# Antibody variants against a Methylosinus blue (type 1) copper domain-containing protein

Target sequence (residues unprefixed): MRRRVFFWASLLAMSLSLGPGLAAEVRIENFAFAPVHITVRAGDTVVFVNHDQAPHSIIGAMGKEEIFHSPEHVDEDESFDVTLTRPGEVAFRCGLHSHMSGTITVVP

Starting Fv (heavy chain H:, light chain L:, each numbered sequentially): VH: QVQLVQSGAEVKKTGSSVKVSCKASGYDPNRPWFHWVRQAPGQALEWMGHFSGLTGPPKYNDKFKGRVTLTVDRSMSTAYMELSSLRSEDTAMYYCKTKMRHRYYWGQGTMVTVSS VL: DIVMTQSPDSLAVSLGERATINCKSSQSIYYSDNMYMANTWYQQKPGQPPKLLIYWNSTRDSGVPDRFSGSGSGTDFTLTISSLQAEDVAVYYCQNYYGYIRTFGQGTKVEIK

The two are predicted to dock like this:
């Protein structure tokens, strides 16, 4: 009981800190993000996939700080991947269509 | 050189099912986004649906009323279209298409003939 | 849930003359500007899969000759071949997008007069 800080826990911690991030998908479809809100862990990758037959961009920020910016035209059936390493809230939007927005919660 | 190679022509009876394969070669298998389009002889093109194979569900044209099932084997870069409860009006050329390196590529087509 | 209706169903044009194909949607397709419209044009020759000509309403695909141009807004879209060549004999399809559904027009057969 003692804590297991014992060393298997160390091994587990190393796995978490060194393991590959998971991929989560946000689809762009019918001029909307789906889902509009997701939760991921720090180190996870979010894949934005455009299924619209029109171009979109994806711009994300934490507060006022822009943390990612896709190419101006992510075309039909193309994607933009972003790996999120900082815990916190990311607000994202399409730079081409002002009504399109969503959020990512990044947990430790 | 991106190629989409579809399975060979099929002759089927009404009421049965058909499964057409579409293998994408010469590019990254982790991002294949497949659409399926069919064309009855002398008729217009019809979009059947698409499936990315990553996490989201396939999307279908409601015209087919749940008779279409799309799947993707991402490790083999191969898409499958299964059409069940076949009818004579399902006789058509079935195409897959996918985007690779910012360009769409089409399979050569698979002729499916449905007879009683 | 959109229907795309092409006119005419067939068109005979002399070599070097202009061919004009119209396509009308059953619902208005709204965008902030023409650059983001989803209207698309395909060319199809017998025994071949469709070939992309125009996407985003007016953008030619790579390798498509300058004589092909697309335009339109709202419900009305047009493909123009400014100077018809022999290799342009084909069936032309408009294709559009609404509510994740892709819908093709019925096609327009272009022939040499």
């Amino acid at each position: 009981m003692r804590r297991r800080v014992f060393f298997w826990a160390s091994l587990l911690a190393m796995s978490l800190s060194l393991g590959p991030g998971l991929a989560a998908e946000v689809r762009i479809e019918n001029f909307a993000f789906a889902p509009v809100h997701i939760t991921v862990r720090a180190g996870d990758t979010v894949v934005f996939v455009n299924h619209d037959q029109a171009p979109h961009s994806i711009i994300g920020a934490m507060g006022k700080e822009e943390i990612f910016h896709s190419p101006e035209h992510v075309d039909e059936d193309e994607s933009f991947d972003v790996t999120l390493t900082r815990p916190g809230e990311v607000a994202f939007r399409c730079g081409l269509h002002s009504h399109m927005s969503g959020t990512i919660t990044v947990v430790p | 050189q991106v190629q989409l190679v579809q399975s060979g022509a099929e002759v089927k009876k009404t009421g049965s099912s058909v499964k057409v394969s579409c293998k994408a070669s010469g590019y990254d298998p982790n991002r294949p986004w497949f659409h399926w389009v069919r064309q009855a002889p002398g008729q217009a093109l019809e979009w059947m649906g698409h499936f990315s194979g990553l996490t989201g569900p396939p999307k279908y044209n409601d015209k087919f009323k749940g008779r279409v099932t799309l799947t993707v084997d991402r490790s083999m870069s191969t898409a499958y279209m299964e059409l069940s409860s076949l009818r004579s009006e399902d006789t058509a050329m079935y195409y897959c298409k996918t985007k690779m390196r910012h360009r769409y590529y089409w399979g050569q087509g698979t002729m499916v003939t449905v007879s009683s | 849930d959109i229907v795309m209706t092409q006119s005419p169903d067939s068109l005979a044009v002399s070599l070097g003359e202009r061919a004009t194909i119209n396509c009308k949607s059953s619902q208005s397709i709204y965008y902030s500007d023409n650059m983001y419209m989803a209207n698309t044009w395909y060319q199809q020759k017998p025994g071949q899969p469709p070939k992309l000509l125009i996407y985003w309403n007016s953008t030619r695909d790579s390798g498509v000759p300058d004589r092909f141009s697309g335009s339109g807004s709202g419900t009305d879209f047009t493909l123009t071949i400014s100077s018809l060549q022999a290799e342009d004999v084909a069936v032309y399809y408009c294709q559009n997008y609404y509510g994740y559904i892709r819908t093709f027009g019925q096609g327009t057969k272009v022939e040499i007069k």

All structures and binding outcomes here come from computation, not experiment.

## 1. L:Y55L

The framework replacement L:Y55L leaves predicted affinity essentially unchanged, so the starting design remains the current lead. The tyrosine only grazes D75 and the leucine makes no stable contact, suggesting that the ring contributes little.

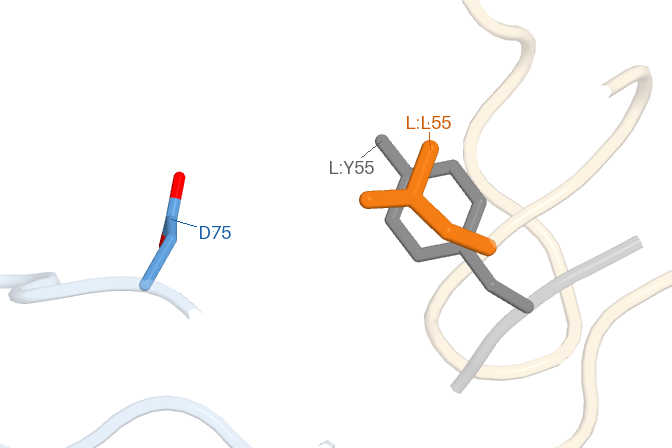
L:Y55L near D75, with the old side chain gray, the new one orange and target residues blue. Each close-up shows one of several predicted models, with close polar atoms joined by dashes; only those that persist from model to model count as bonds in the text.

## 2. L-for-H replacement at H:50

With H:H50L in CDR-H2, predicted affinity decreases, and the variant is set aside. The histidine rests against H51, which leucine hardly reaches. The pose shifts, breaking the H:R31–D81 salt bridge and bringing H:K59 near the like-charged R27. The flat imidazole may help hold the binder in register.

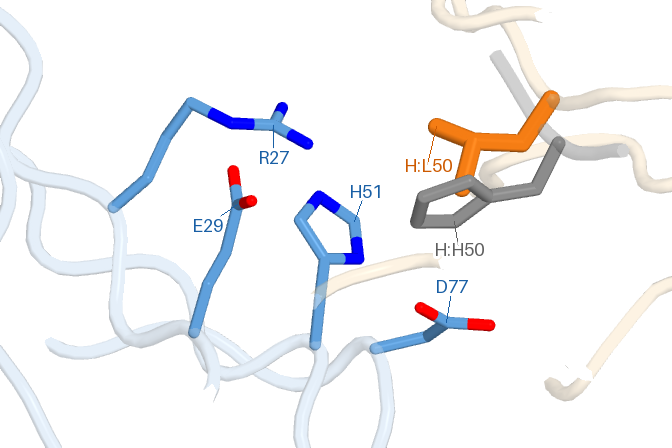
H:H50L with R27, E29, H51 and D77.

## 3. L:Y97S

L:Y97S in CDR-L3 is predicted to diminish binding and is not kept. Tyrosine hydrogen-bonds to D52 and packs against D52 and Q53, whereas serine retains only the Q53 packing. The binder moves, and H:K99 loses its salt bridge to D75. Shrinking this side chain without other changes may leave the loop poorly supported.

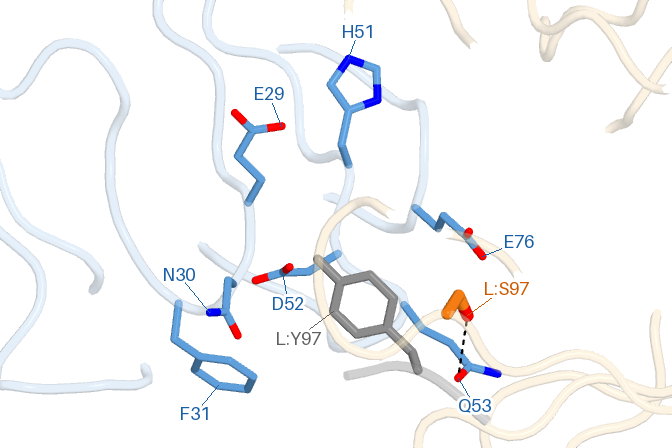
L:Y97S with E29, N30, F31, H51, D52, Q53 and E76.

## 4. H:P57Q, L:Y55L and L:N96S

Combining H:P57Q, L:Y55L and L:N96S sharply decreases predicted affinity, and the current lead stands. The original residues only brush R27, D75 and Q53, respectively, yet the variant cannot be placed reliably on the target. L:Y55L is neutral alone, which points toward the CDR-H2 or CDR-L3 replacement, or the combination, without singling one out.

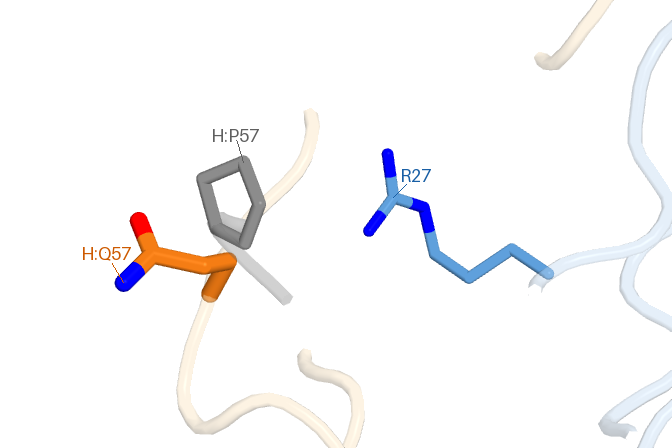
H:P57Q near R27, with the variant laid onto the earlier design's pose.

## 5. L:N96K

Predicted affinity increases with L:N96K in CDR-L3, and this variant becomes the current lead. Asparagine skims Q53, while lysine has no persistent target contact. H:T55 gains a backbone hydrogen bond to E25, but the H:K99–D75 salt bridge and the L:A38–Q53 and L:W56–D75 hydrogen bonds disappear. These contacts do not explain the gain.

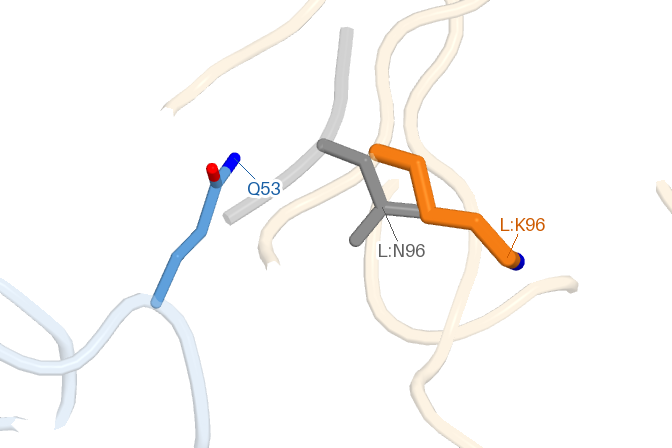
L:N96K near Q53.

## 6. H:K99V

H:K99V in CDR-H3 is predicted to diminish binding severely and is discarded. The lysine forms a salt bridge with E78, hydrogen-bonds to the E76 backbone and packs against D77 and E78. With valine, no dependable pose emerges. A short, uncharged side chain probably cannot satisfy this run of acidic residues.

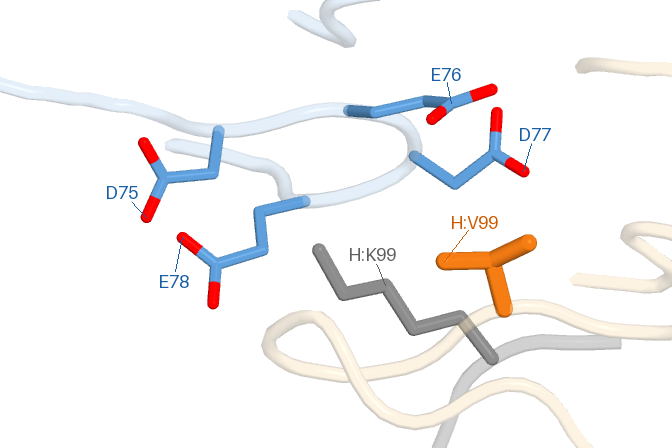
H:K99V with D75, E76, D77 and E78.

## 7. H:S52F

Predicted affinity holds steady with H:S52F in CDR-H2, so the current lead is retained. Serine makes glancing contact with E25 and H51. Phenylalanine packs against R27, but H:T55 loses its backbone hydrogen bond to E25, and the two effects may cancel.

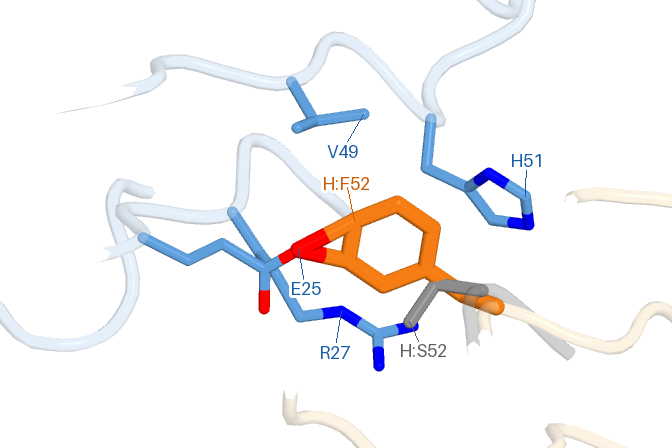
H:S52F with E25, R27, V49 and H51.

## 8. H:W33V, L:A38Y and L:Y97A

Together, H:W33V, L:A38Y and L:Y97A are predicted to boost binding, and all three join L:N96K in the current lead. In CDR-H1, tryptophan covers V49, H51 and S79, whereas valine sits against H51 and D77. In CDR-L1, an alanine without lasting contacts becomes a tyrosine that packs against F31, Q53 and A54 and bonds to Q53 through its backbone. L:A97 gives up D52 but keeps the Q53 packing and adds a backbone hydrogen bond there.

The pose shifts, and H:S52 now hydrogen-bonds to E25. Added bulk at L:38 might offset the ring removed at L:97, a loss that is costly in variant 3, but no single replacement can be credited.

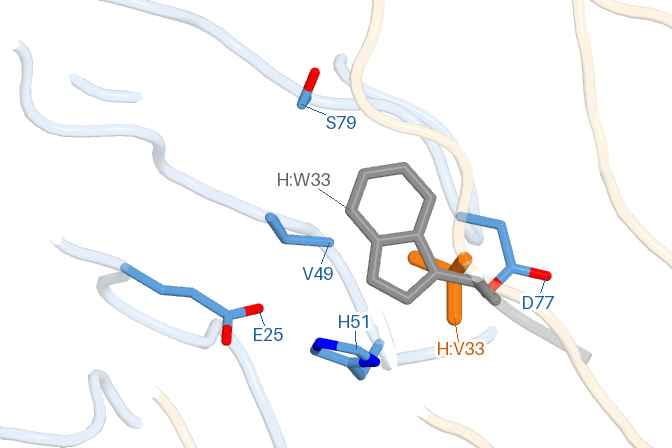
H:W33V with E25, V49, H51, D77 and S79.

## 9. H:K99Q, H:H102L and L:Y36M

Predicted affinity decreases steeply with H:K99Q, H:H102L and L:Y36M, and none is kept. Glutamine preserves the hydrogen bond to the E76 backbone but cannot form the E78 salt bridge. Leucine at H:102, also in CDR-H3, rests on D75 instead of hydrogen-bonding to E78. Both residues at L:36 in CDR-L1 merely graze F31. Losing the side-chain bonds to E78 is a plausible cause, consistent with variant 6, though the effects are not separated.

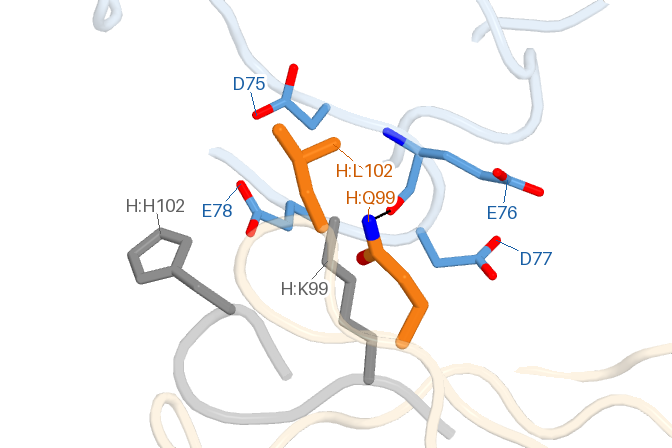
H:K99Q and H:H102L with D75, E76, D77 and E78.

## 10. H:S52F

On the current lead, H:S52F is predicted to diminish binding and is dropped. The serine's hydrogen bond to E25 gives way to phenylalanine packing against V49, N50, H51 and D77. The pose changes, and H:V33 loses contact with H51. A ring tolerated in variant 7 may be too bulky for the rearranged interface.

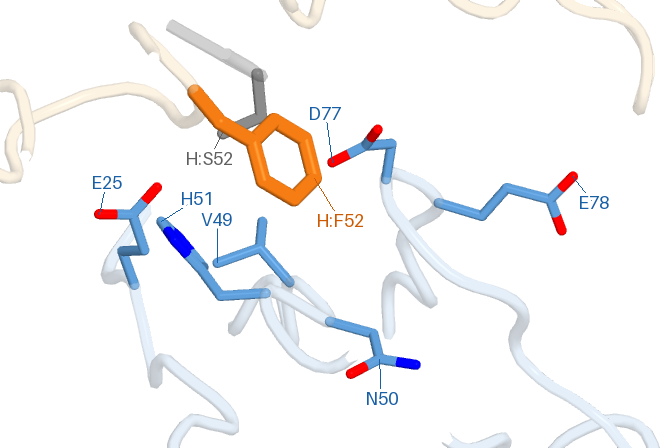
H:S52F with E25, V49, N50, H51, D77 and E78.

## 11. H:S52G

H:S52G increases predicted affinity and is carried into the current lead. Glycine surrenders the hydrogen bond to E25 and scarcely touches H51. However, H:L54 gains packing against A23 and A24, and H:R31 gains a hydrogen bond to S79. Removing the side chain may let CDR-H2 settle closer to the A23–E25 strand.

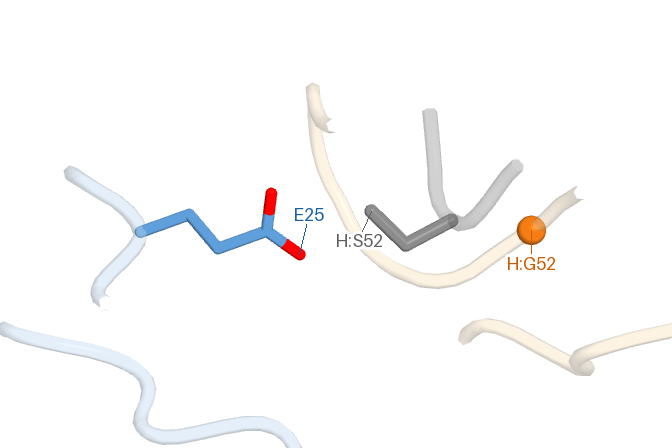
H:S52G near E25.

## 12. H:R31Y

H:R31Y in CDR-H1 has little effect on predicted affinity and is not adopted. Tyrosine keeps the arginine's packing against V47 but loses its hydrogen bond to S79 and salt bridge with D81. Those polar contacts appear dispensable here, or are offset by new H:Y104 packing against D77.

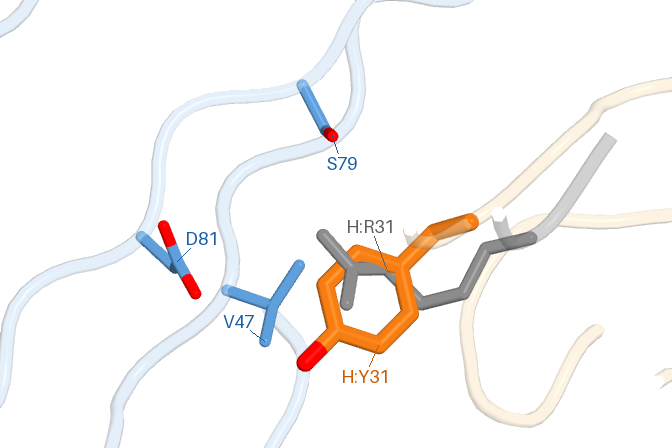
H:R31Y with V47, S79 and D81.

## 13. L:K96M

Predicted affinity is about the same with L:K96M, so lysine stays. Both side chains barely reach Q53. Methionine is similarly long but neutral, suggesting that the benefit in variant 5 does not depend on positive charge.

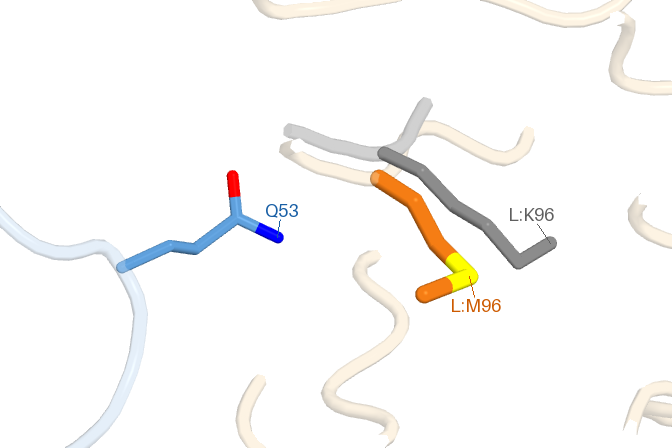
L:K96M near Q53.

## 14. H:G53N

With H:G53N in CDR-H2, predicted affinity decreases, leaving the current lead in place. Glycine lightly touches E25 and V49, while asparagine forms no stable contact. Neighboring H:L54 loses its packing against A23 and A24 and its backbone hydrogen bond to E25. The added side chain probably alters the loop's shape.

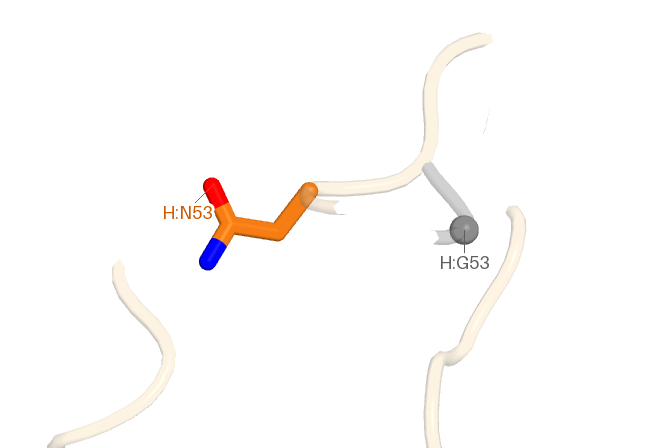
H:G53N, with the old binder laid onto the new pose and no target residue close enough to draw.

## 15. L:Y31D

L:Y31D in CDR-L1 makes no clear difference to predicted affinity and is not retained. Tyrosine hydrogen-bonds to N30 and packs against N30 and F31, whereas aspartate only brushes F31. The contacts do not show why this loss is tolerated.

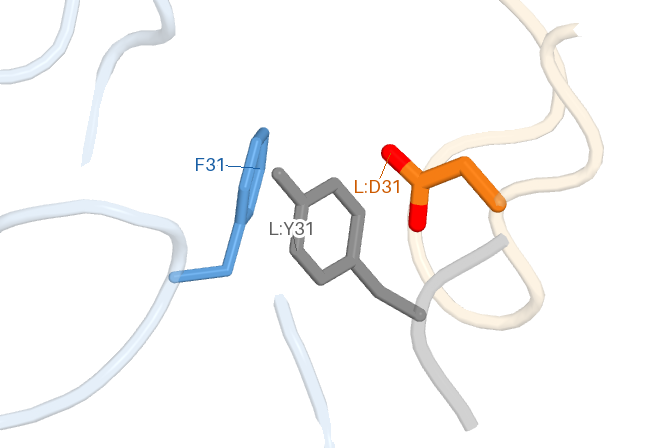
L:Y31D near F31, with the old binder laid onto the new pose.

## 16. H:L54H

H:L54H in CDR-H2 is predicted to diminish binding and is set aside. Leucine packs against A23, A24, E25 and V47 and bonds to E25 through its backbone. Histidine contacts E25, V47 and V49 but loses the alanines and that bond. An aliphatic side chain likely suits this largely nonpolar patch better than a polar ring.

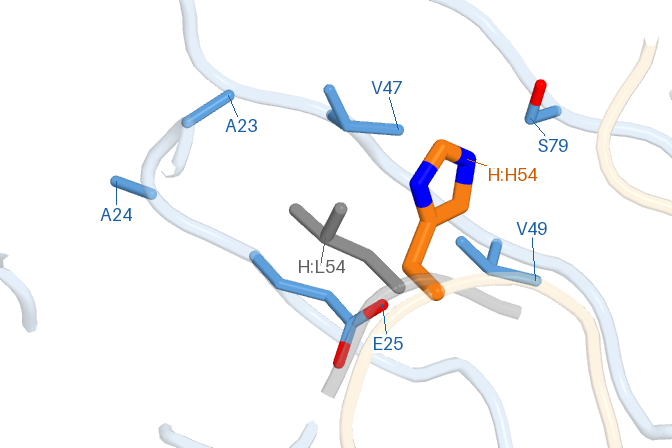
H:L54H with A23, A24, E25, V47, V49 and S79.

## Final design

Variant 11 is the best overall, with a confidently modelled interface and much higher predicted affinity than the start. It carries H:W33V, H:S52G, L:A38Y, L:Y97A and L:N96K.

Final sequence: VH: QVQLVQSGAEVKKTGSSVKVSCKASGYDPNRPVFHWVRQAPGQALEWMGHFGGLTGPPKYNDKFKGRVTLTVDRSMSTAYMELSSLRSEDTAMYYCKTKMRHRYYWGQGTMVTVSS VL: DIVMTQSPDSLAVSLGERATINCKSSQSIYYSDNMYMYNTWYQQKPGQPPKLLIYWNSTRDSGVPDRFSGSGSGTDFTLTISSLQAEDVAVYYCQKAYGYIRTFGQGTKVEIK

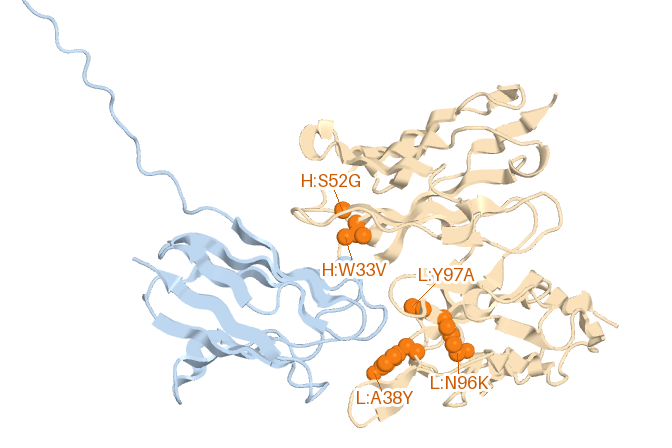
The final complex, with the target pale blue, the binder pale orange and side chains differing from the start as orange spheres.

## What the predictions favor

At the acidic E76–E78 stretch, the predictions favor a long, positive side chain at H:99, with hydrogen-bonding partners at H:H35, H:H102 and H:Y104. Along A23–E25, they favor leucine at H:54 and glycines at H:52 and H:53. Against H51, histidine at H:50 is preferred over leucine.

The light chain surrounds Q53 with hydrogen bonds from L:T40, L:Q95 and the L:A97 backbone, while L:Y38 covers F31, A54 and P55. L:Y38, L:A97 and H:V33 are supported only as a set. Lysine and methionine serve equally at L:96, and H:31, L:31 and L:55 tolerate the replacements tried.

The predictions argue against removing the charge at H:99, adding bulk at H:52 or H:53 in the final pose, placing histidine at H:54, or shrinking L:97 to serine on its own.